Nanobody design against a DUF4180 domain-containing protein

The target is a DUF4180 domain-containing protein from the Sinorhizobium/Ensifer group.

Target sequence: MEQLIEIANTRILQCADEGTPLRAAGDANDFLGDAWAHTADMLAIPVARLGPDFLDLSTRVAGEVFQKFVNYRMKCAIVGDISVALEGSKALRDFVRETNKGNALWFVRDFDELRIKLAGAA

Starting nanobody, numbered sequentially along the chain: EVQLVESGGGLVQAGESLRLSCAASGSISSDWRMGWYRQPPGKQREGVAAIYSDGFTIYAESVKGRFAISKANAKNTVYLQMNSLRPEDTAVYYCKVESDGRDYWGQGTQVTVSS

Backbone model:
Amino acid sequence: MEQLIEIANTRILQCADEGTPLRAAGDANDFLGDAWAHTADMLAIPVARLGPDFLDLSTRVAGEVFQKFVNYRMKCAIVGDISVALEGSKALRDFVRETNKGNALWFVRDFDELRIKLAGAA
Amino acid sequence: EVQLVESGGGLVQAGESLRLSCAASGSISSDWRMGWYRQPPGKQREGVAAIYSDGFTIYAESVKGRFAISKANAKNTVYLQMNSLRPEDTAVYYCKVESDGRDYWGQGTQVTVSS
């Protein structure tokens, strides 16, 4: 159930929990196409859609996927609880902290947190 | 200032093909995106396909395998090859160019597919 949502003048495609998992940079093409079809500025990708290696930084999956989104001007939020993965990896904790400082790629626990990050001062 | 000239629309039978073209005049940055949207009767406008200046292409799921977007060796012109057309492809098709943080839109060209 994909859904287009608007928050603070940002059009966000809320991706469904079910569907092709985001396993590699090539899988990002389908997400970009869906965003284009819905005229979305940002993808909100639930943690359930991530491939099994996405949060393992040694696989470089997350980095390559995010680089493709940056290259093609698509903002992205990964939405959901990743606390177990964070406890098991200092590299992931550092990566999430640094990525969340920017304005293009975020890890958020839920849509309330996403709303807060998007509703920053105009 | 960028201006867009769309052409190639028309009335065709289901199963036939059309090729739309969009020529952009004026100054365009080296880092551009050009694409096609369509607005079916009584529905909201939807993205169809886009091509980036580096040749990367994206497609809406509804047109994958049937439509192909390409660009000419002469810069600033894109084409949308529409094969195996269906009545539900009937829409006004718009070209859009994104360059230097600005969006430029064409006037639209009607495509009508009869059964």
């Amino acid at each position: 159930m994909e859904q287009l949502i608007e928050i603070a003048n940002t059009r966000i495609l809320q991706c469904a929990d079910e569907g092709t998992p985001l396993r590699a940079a090539g899988d990002a093409n389908d997400f970009l196409g869906d965003a284009w079809a819905h005229t979305a500025d940002m993808l909100a990708i639930p943690v359930a859609r991530l491939g099994p290696d996405f949060l393992d930084l040694s696989t470089r999956v997350a980095g390559e996927v995010f680089q493709k989104f940056v290259n093609y001007r698509m903002k992205c939020a990964i939405v959901g609880d990743i606390s177990v993965a964070l406890e098991g990896s200092k590299a992931l904790r550092d990566f999430v902290r640094e990525t969340n400082k920017g304005n293009a790629l975020w890890f958020v626990r839920d849509f309330d947190e996403l709303r807060i990050k998007l509703a920053g001062a105009a | 200032e960028v201006q867009l000239v769309e052409s190639g629309g028309g009335l065709v039978q289901a199963g036939e093909s059309l090729r739309l073209s969009c020529a952009a005049s004026g100054s365009i940055s080296s880092d551009w995106r050009m694409g096609w949207y369509r607005q079916p009767p009584g529905k909201q406008r939807e993205g169809v396909a886009a091509i980036y200046s580096d040749g990367f292409t994206i497609y809406a799921e509804s047109v994958k395998g049937r439509f192909a977007i390409s660009k000419a060796n002469a810069k600033n012109t894109v084409y949308l090859q529409m094969n195996s057309l269906r009545p539900e492809d009937t829409a006004v098709y718009y070209c859009k160019v994104e360059s230097d943080g600005r969006d430029y839109w064409g006037q639209g060209t009607q495509v009508t597919v009869s059964s």

Every structure and every effect on binding described here is a computational prediction, not a measurement.

The first step swaps Gly35 to Ser in the binder's CDR1, which is predicted to be deleterious. Gly35 only grazes the target's Trp36, and with serine the complex cannot be modelled reliably. Glycine has no side chain, so even a small one may crowd this spot. The starting design stays.

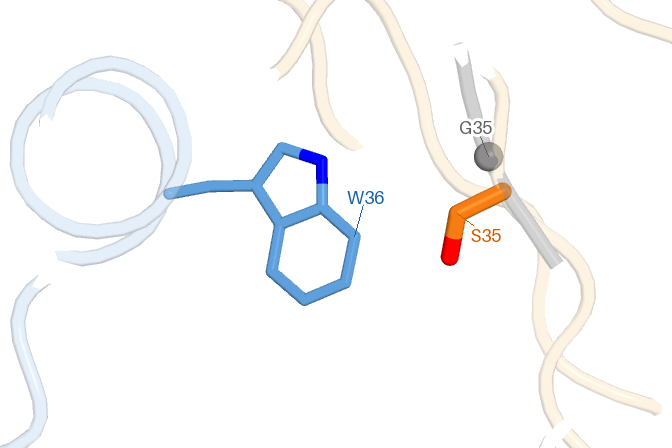
Gly35 to Ser beside target Trp36, with the old side chain in gray, the new one in orange and the target in blue. Only one of the repeated predictions is pictured each time, with dashes for its possible hydrogen bonds; only those that persist from model to model count as bonds in the text.

Swapping Arg33 to Leu, also in CDR1, is expected to reduce affinity sharply. Arg33 lies against the target's Trp36, while the leucine variant has no dependable placement. Arginine can lay its long chain and flat, charged tip along an aromatic ring, which a shorter, branched leucine probably cannot reproduce. Arg33 is kept.

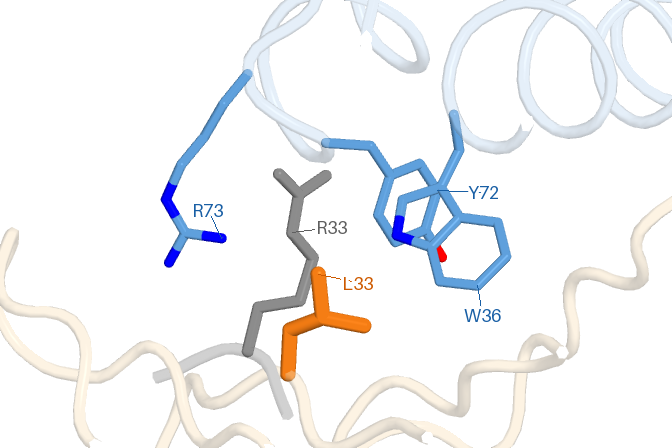
Arg33 to Leu, with target Trp36, Tyr72 and Arg73.

In CDR2, Tyr52 to Phe is predicted to be deleterious. The tyrosine rests against the target's Tyr72 and hydrogen bonds to its backbone. Phenylalanine keeps the ring but lacks the hydroxyl, and the binding mode becomes uncertain. The hydroxyl therefore seems to help position this version of the loop, and the swap is dropped.

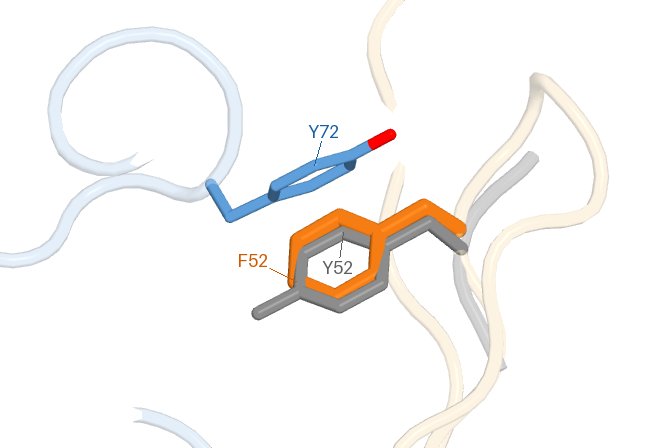
Tyr52 to Phe next to target Tyr72.

Thr57 to Ala, further along CDR2, is expected to enhance affinity greatly. Neither residue makes a lasting contact with the target, but the neighbouring Ile58 now also reaches the target's Gly33. The effect appears indirect: removing the branched threonine may let this segment settle closer to the target helix. This variant becomes the best design so far.

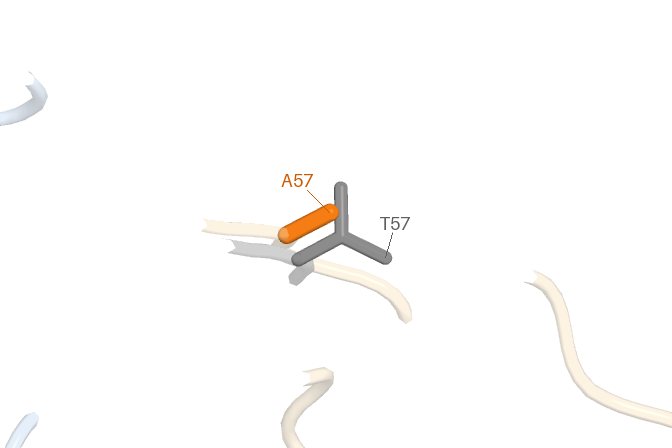
Thr57 to Ala, with no target residue near enough to be drawn.

With Ala57 in place, the next step swaps Arg33 to Pro and is predicted to be strongly deleterious. Where arginine lay on the target's Trp36, proline leaves no trustworthy model of the complex. Like leucine, it lacks arginine's reach and charge, and its ring may also strain the backbone. The swap is not carried forward.

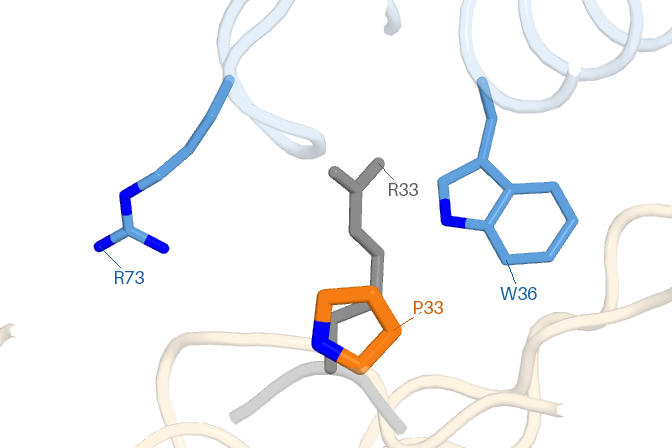
Arg33 to Pro, with target Trp36 and Arg73.

Phe56 to Leu in CDR2 is predicted to be beneficial. Phenylalanine touches the target's Asn29, Leu32 and Tyr72, whereas leucine touches only Tyr72, and the binder's Tyr52 also loses its hydrogen bond to the Tyr72 backbone. These losses do not explain the gain, though a smaller hydrophobic side chain may fit more easily here. Evidently the Tyr52 bond is not needed in every context. Leu56 joins Ala57 in the best design so far.

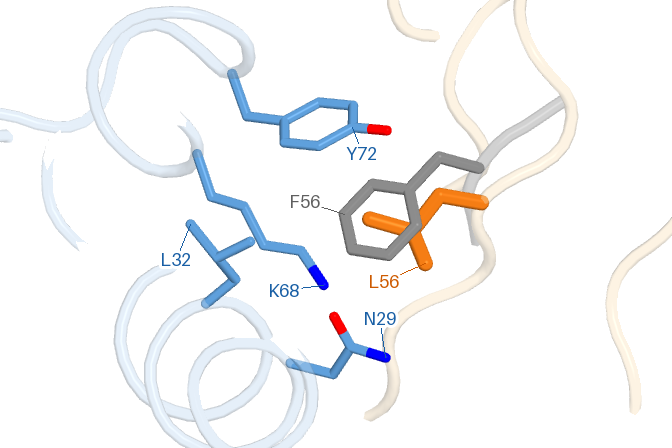
Phe56 to Leu among target Asn29, Leu32, Lys68 and Tyr72.

A large drop in affinity is expected from Ile58 to Leu in CDR2. Isoleucine spans the target's Leu32, Gly33 and Trp36 on a helix surface, while leucine keeps only Leu32. The two side chains are the same size and branch at different points, which suggests that this patch depends on shape as well as hydrophobicity. Ile58 stays.

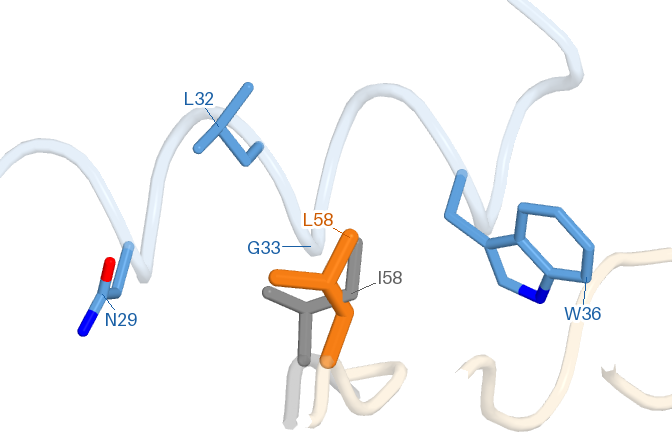
Ile58 to Leu facing target Asn29, Leu32, Gly33 and Trp36.

At the same position, Ile58 to Phe is predicted to be highly deleterious. Isoleucine's fit over the target's Leu32, Gly33 and Trp36 gives way to a complex with no reliable arrangement. A broad, rigid ring is probably too bulky to sit this close to the helix, and the best design so far is unchanged.

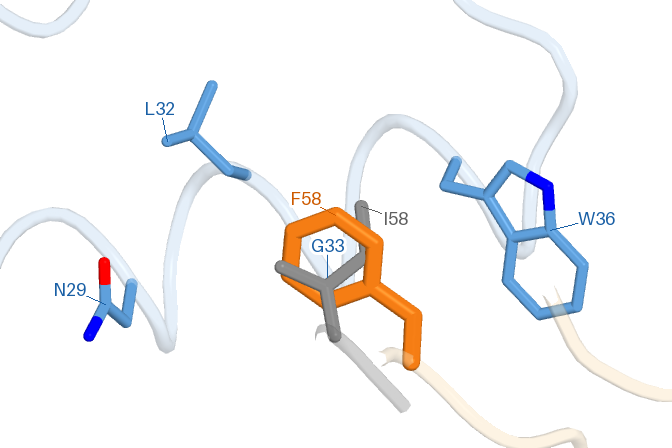
Ile58 to Phe, with target Asn29, Leu32, Gly33 and Trp36.

Back in CDR1, Gly35 to Phe is expected to reduce affinity by a wide margin. Glycine's faint contact with the target's Trp36 might look like room for an aromatic partner, but the variant cannot be placed with any certainty. As with serine, the likely reading is that the tryptophan needs this space left open. Gly35 is retained.

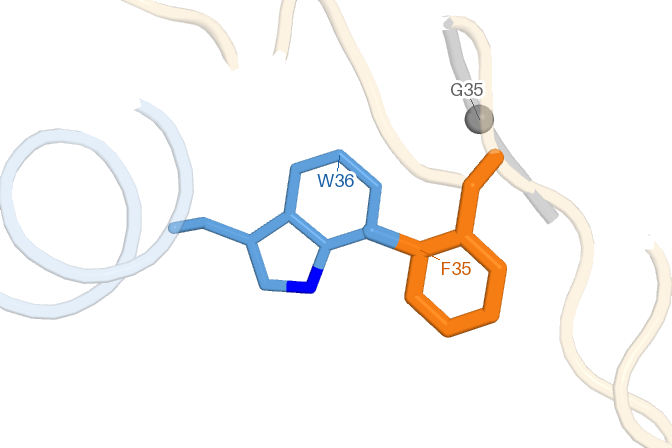
Gly35 to Phe beside target Trp36.

Asp54 to Ile in CDR2 is predicted to be very deleterious. The aspartate both touches the target's Tyr72 and hydrogen bonds to it, while the isoleucine variant has no well-defined binding mode. Isoleucine's side chain cannot make that bond, and it may also suit the turn of the loop poorly. Asp54 is kept.

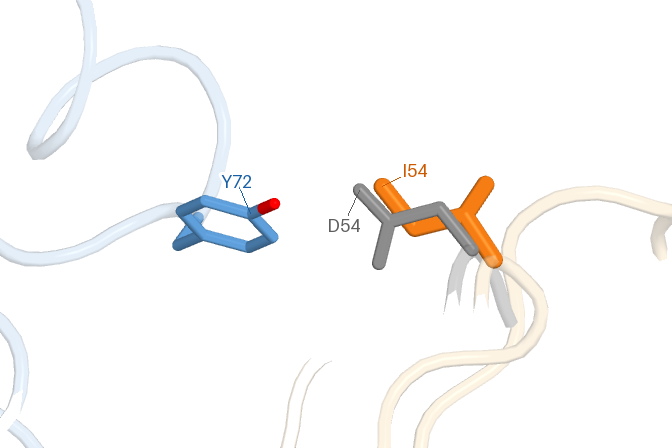
Asp54 to Ile near target Tyr72, with the variant laid onto the earlier design's pose.

The swap of Asp31 to Asn in CDR1 is predicted to be neutral. Aspartate forms a salt bridge with Arg73, in a target loop, and asparagine replaces it with a hydrogen bond to the same residue. A polar partner of similar size seems to be enough, with or without the charge. The best design so far keeps Asp31.

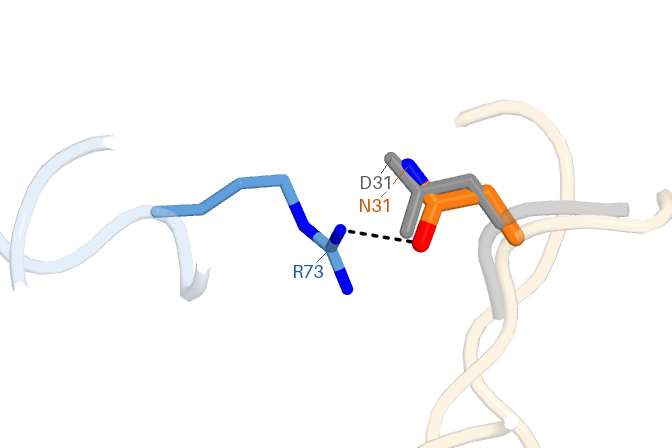
Asp31 to Asn next to target Arg73.

Arg33 to Ser is expected to reduce affinity severely. Arginine covers part of the target's Trp36, and with serine the nanobody finds no convincing position. A small polar side chain does not substitute any more than leucine or proline does, which points again to arginine's length and flat, charged end. The swap is set aside.

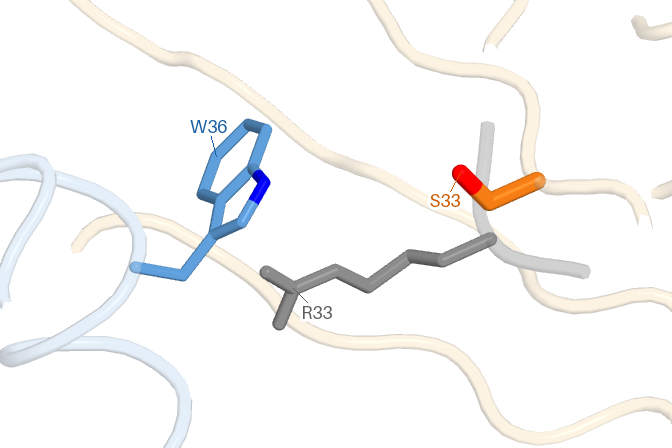
Arg33 to Ser beside target Trp36.

Met34 to Arg in CDR1 is expected to enhance affinity. Neither side chain holds a steady contact with the target, but the surrounding contacts rearrange. The target's Arg73 gives up its salt bridge with the binder's Asp31, forms one with Asp100 in CDR3, and lies against the binder's Trp32. Leu56 also picks up the target's Asn29. The swap plausibly works by reshaping CDR1, giving Arg73 an aromatic neighbour as well as an acidic one. Arg34 is carried forward with Leu56 and Ala57.

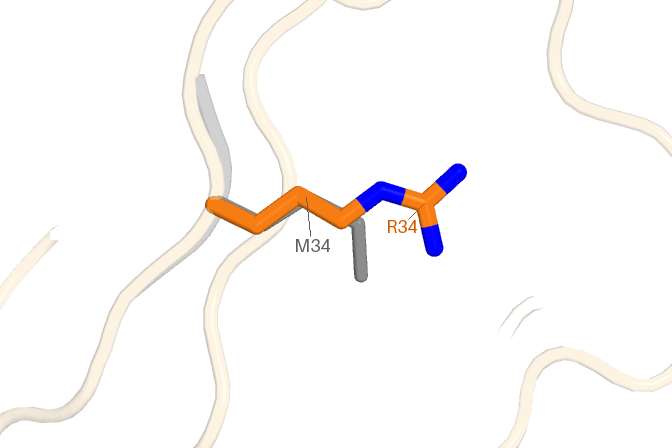
Met34 to Arg, with no target residue close enough to be shown.

On this background, Gly35 to Asp is predicted to be strongly deleterious. Where glycine hardly meets the target's Trp36, aspartate presses against it and hydrogen bonds to it. The binder's Trp32 also gains the target's Tyr72, Ile58 regains the target's Trp36, and Glu98 forms a salt bridge with the target's Arg73. However, Arg33 comes off the target tryptophan, and the backbone hydrogen bonds from framework Trp36 to target Trp36 and from framework Gly47 to target Ala37 are lost. The added side chain seems to displace contacts worth more than those it creates, so Gly35 stays.

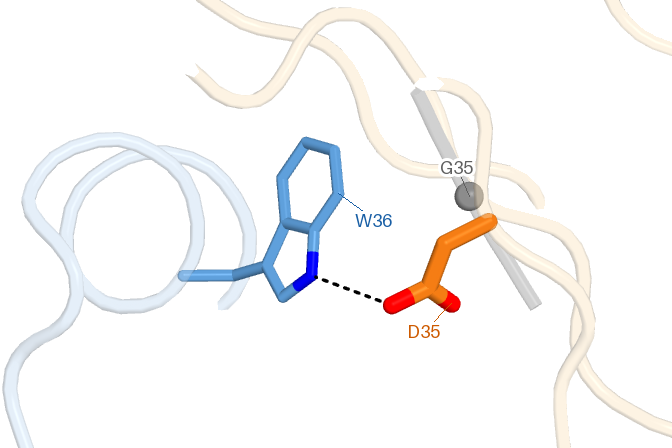
Gly35 to Asp against target Trp36.

Arg33 to Leu, now tried alongside Arg34, is expected to reduce affinity greatly. Leucine only brushes the target's Trp36, which arginine lies firmly against. New contacts from the binder's Trp32 to target Tyr72 and from Ile58 to target Trp36 do not make up the difference. This supports the idea that leucine is too short for the job, and Arg33 is retained.

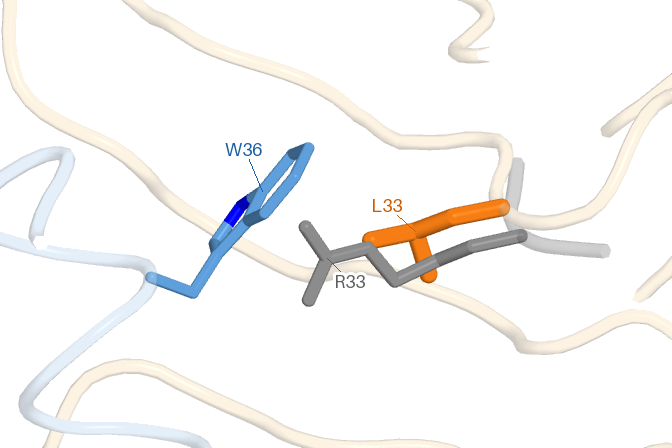
Arg33 to Leu beside target Trp36.

Ile58 to Ala is predicted to be deleterious to a large degree. In the best design so far, isoleucine sits on the target's Leu32 and Gly33. Alanine instead touches Gly33 and Trp36, and the nanobody shifts on the target. Backbone hydrogen bonds break between framework Gly47 and target Ala37, and from framework Trp36 and Ala49 to target Trp36. Taken with the leucine and phenylalanine variants, this suggests that isoleucine's particular shape holds the framework in register. Ile58 stays.

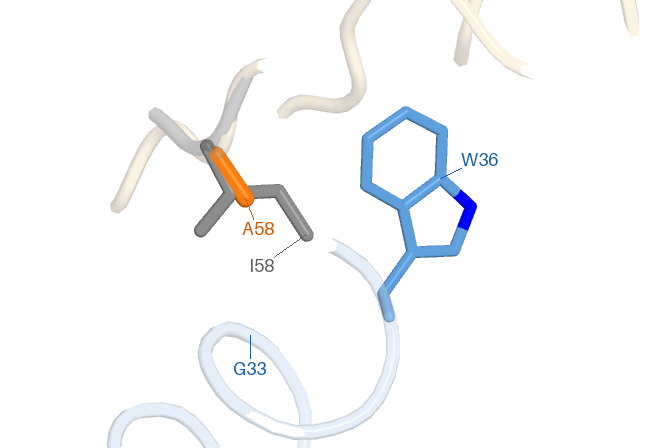
Ile58 to Ala with target Gly33 and Trp36, the old binder laid onto the new pose.

Swapping Tyr52 to Glu is expected to reduce affinity substantially. By now Tyr52 rests on the target's Tyr72 without its earlier hydrogen bond, and with glutamate the complex has no credible arrangement. A flexible, charged side chain is probably a poor replacement for a ring here. Since phenylalanine also fares worse in the starting design, both ring and hydroxyl may contribute. The swap is discarded.

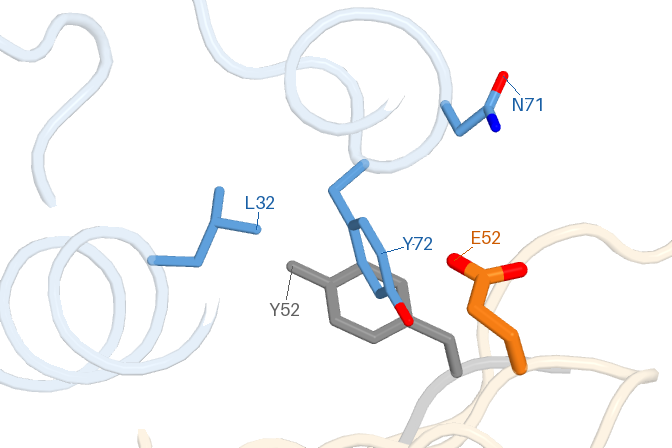
Tyr52 to Glu, with target Leu32, Asn71 and Tyr72.

The best design overall carries Met34 to Arg, Phe56 to Leu and Thr57 to Ala. It is expected to have much higher affinity than the starting design, and its interface is modelled with confidence.

Final sequence: EVQLVESGGGLVQAGESLRLSCAASGSISSDWRRGWYRQPPGKQREGVAAIYSDGLAIYAESVKGRFAISKANAKNTVYLQMNSLRPEDTAVYYCKVESDGRDYWGQGTQVTVSS

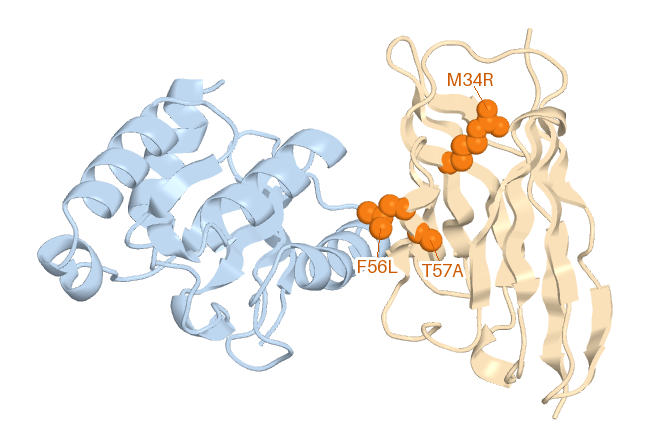
The whole final complex, with the target in pale blue, the binder in pale orange and the side chains that differ from the start as orange spheres.

The predictions favor a binder that surrounds the target's Trp36 without crowding it. That means a long arginine at binder position 33 and glycine at 35, with Tyr37 and Ala50 also lying against the tryptophan. Backbone hydrogen bonds from the binder's Trp36, Gly47 and Ala49 secure the target's Trp36 and Ala37. Over the target's Leu32 and Gly33, position 58 does best as isoleucine, ahead of smaller, larger or differently branched side chains.

Around the target's Tyr72, the models prefer tyrosine at binder position 52, a hydrogen-bonding aspartate at 54 and leucine over phenylalanine at 56. The target's Arg73 is met by Trp32 and Asp100, and position 31 tolerates asparagine in the design where it is tried. The binder's Lys64 pairs with target Asp30, while Glu61 sits near the like-charged target Asp34, though neither is varied. Away from direct contact, alanine at 57 and arginine at 34 are favored, apparently for how they position their neighbours. The predictions argue against shortening Arg33, adding a side chain at 35, replacing Tyr52 or Ile58, putting a hydrophobic residue such as isoleucine at 54, and gaining new contacts at the cost of the framework's backbone hydrogen bonds.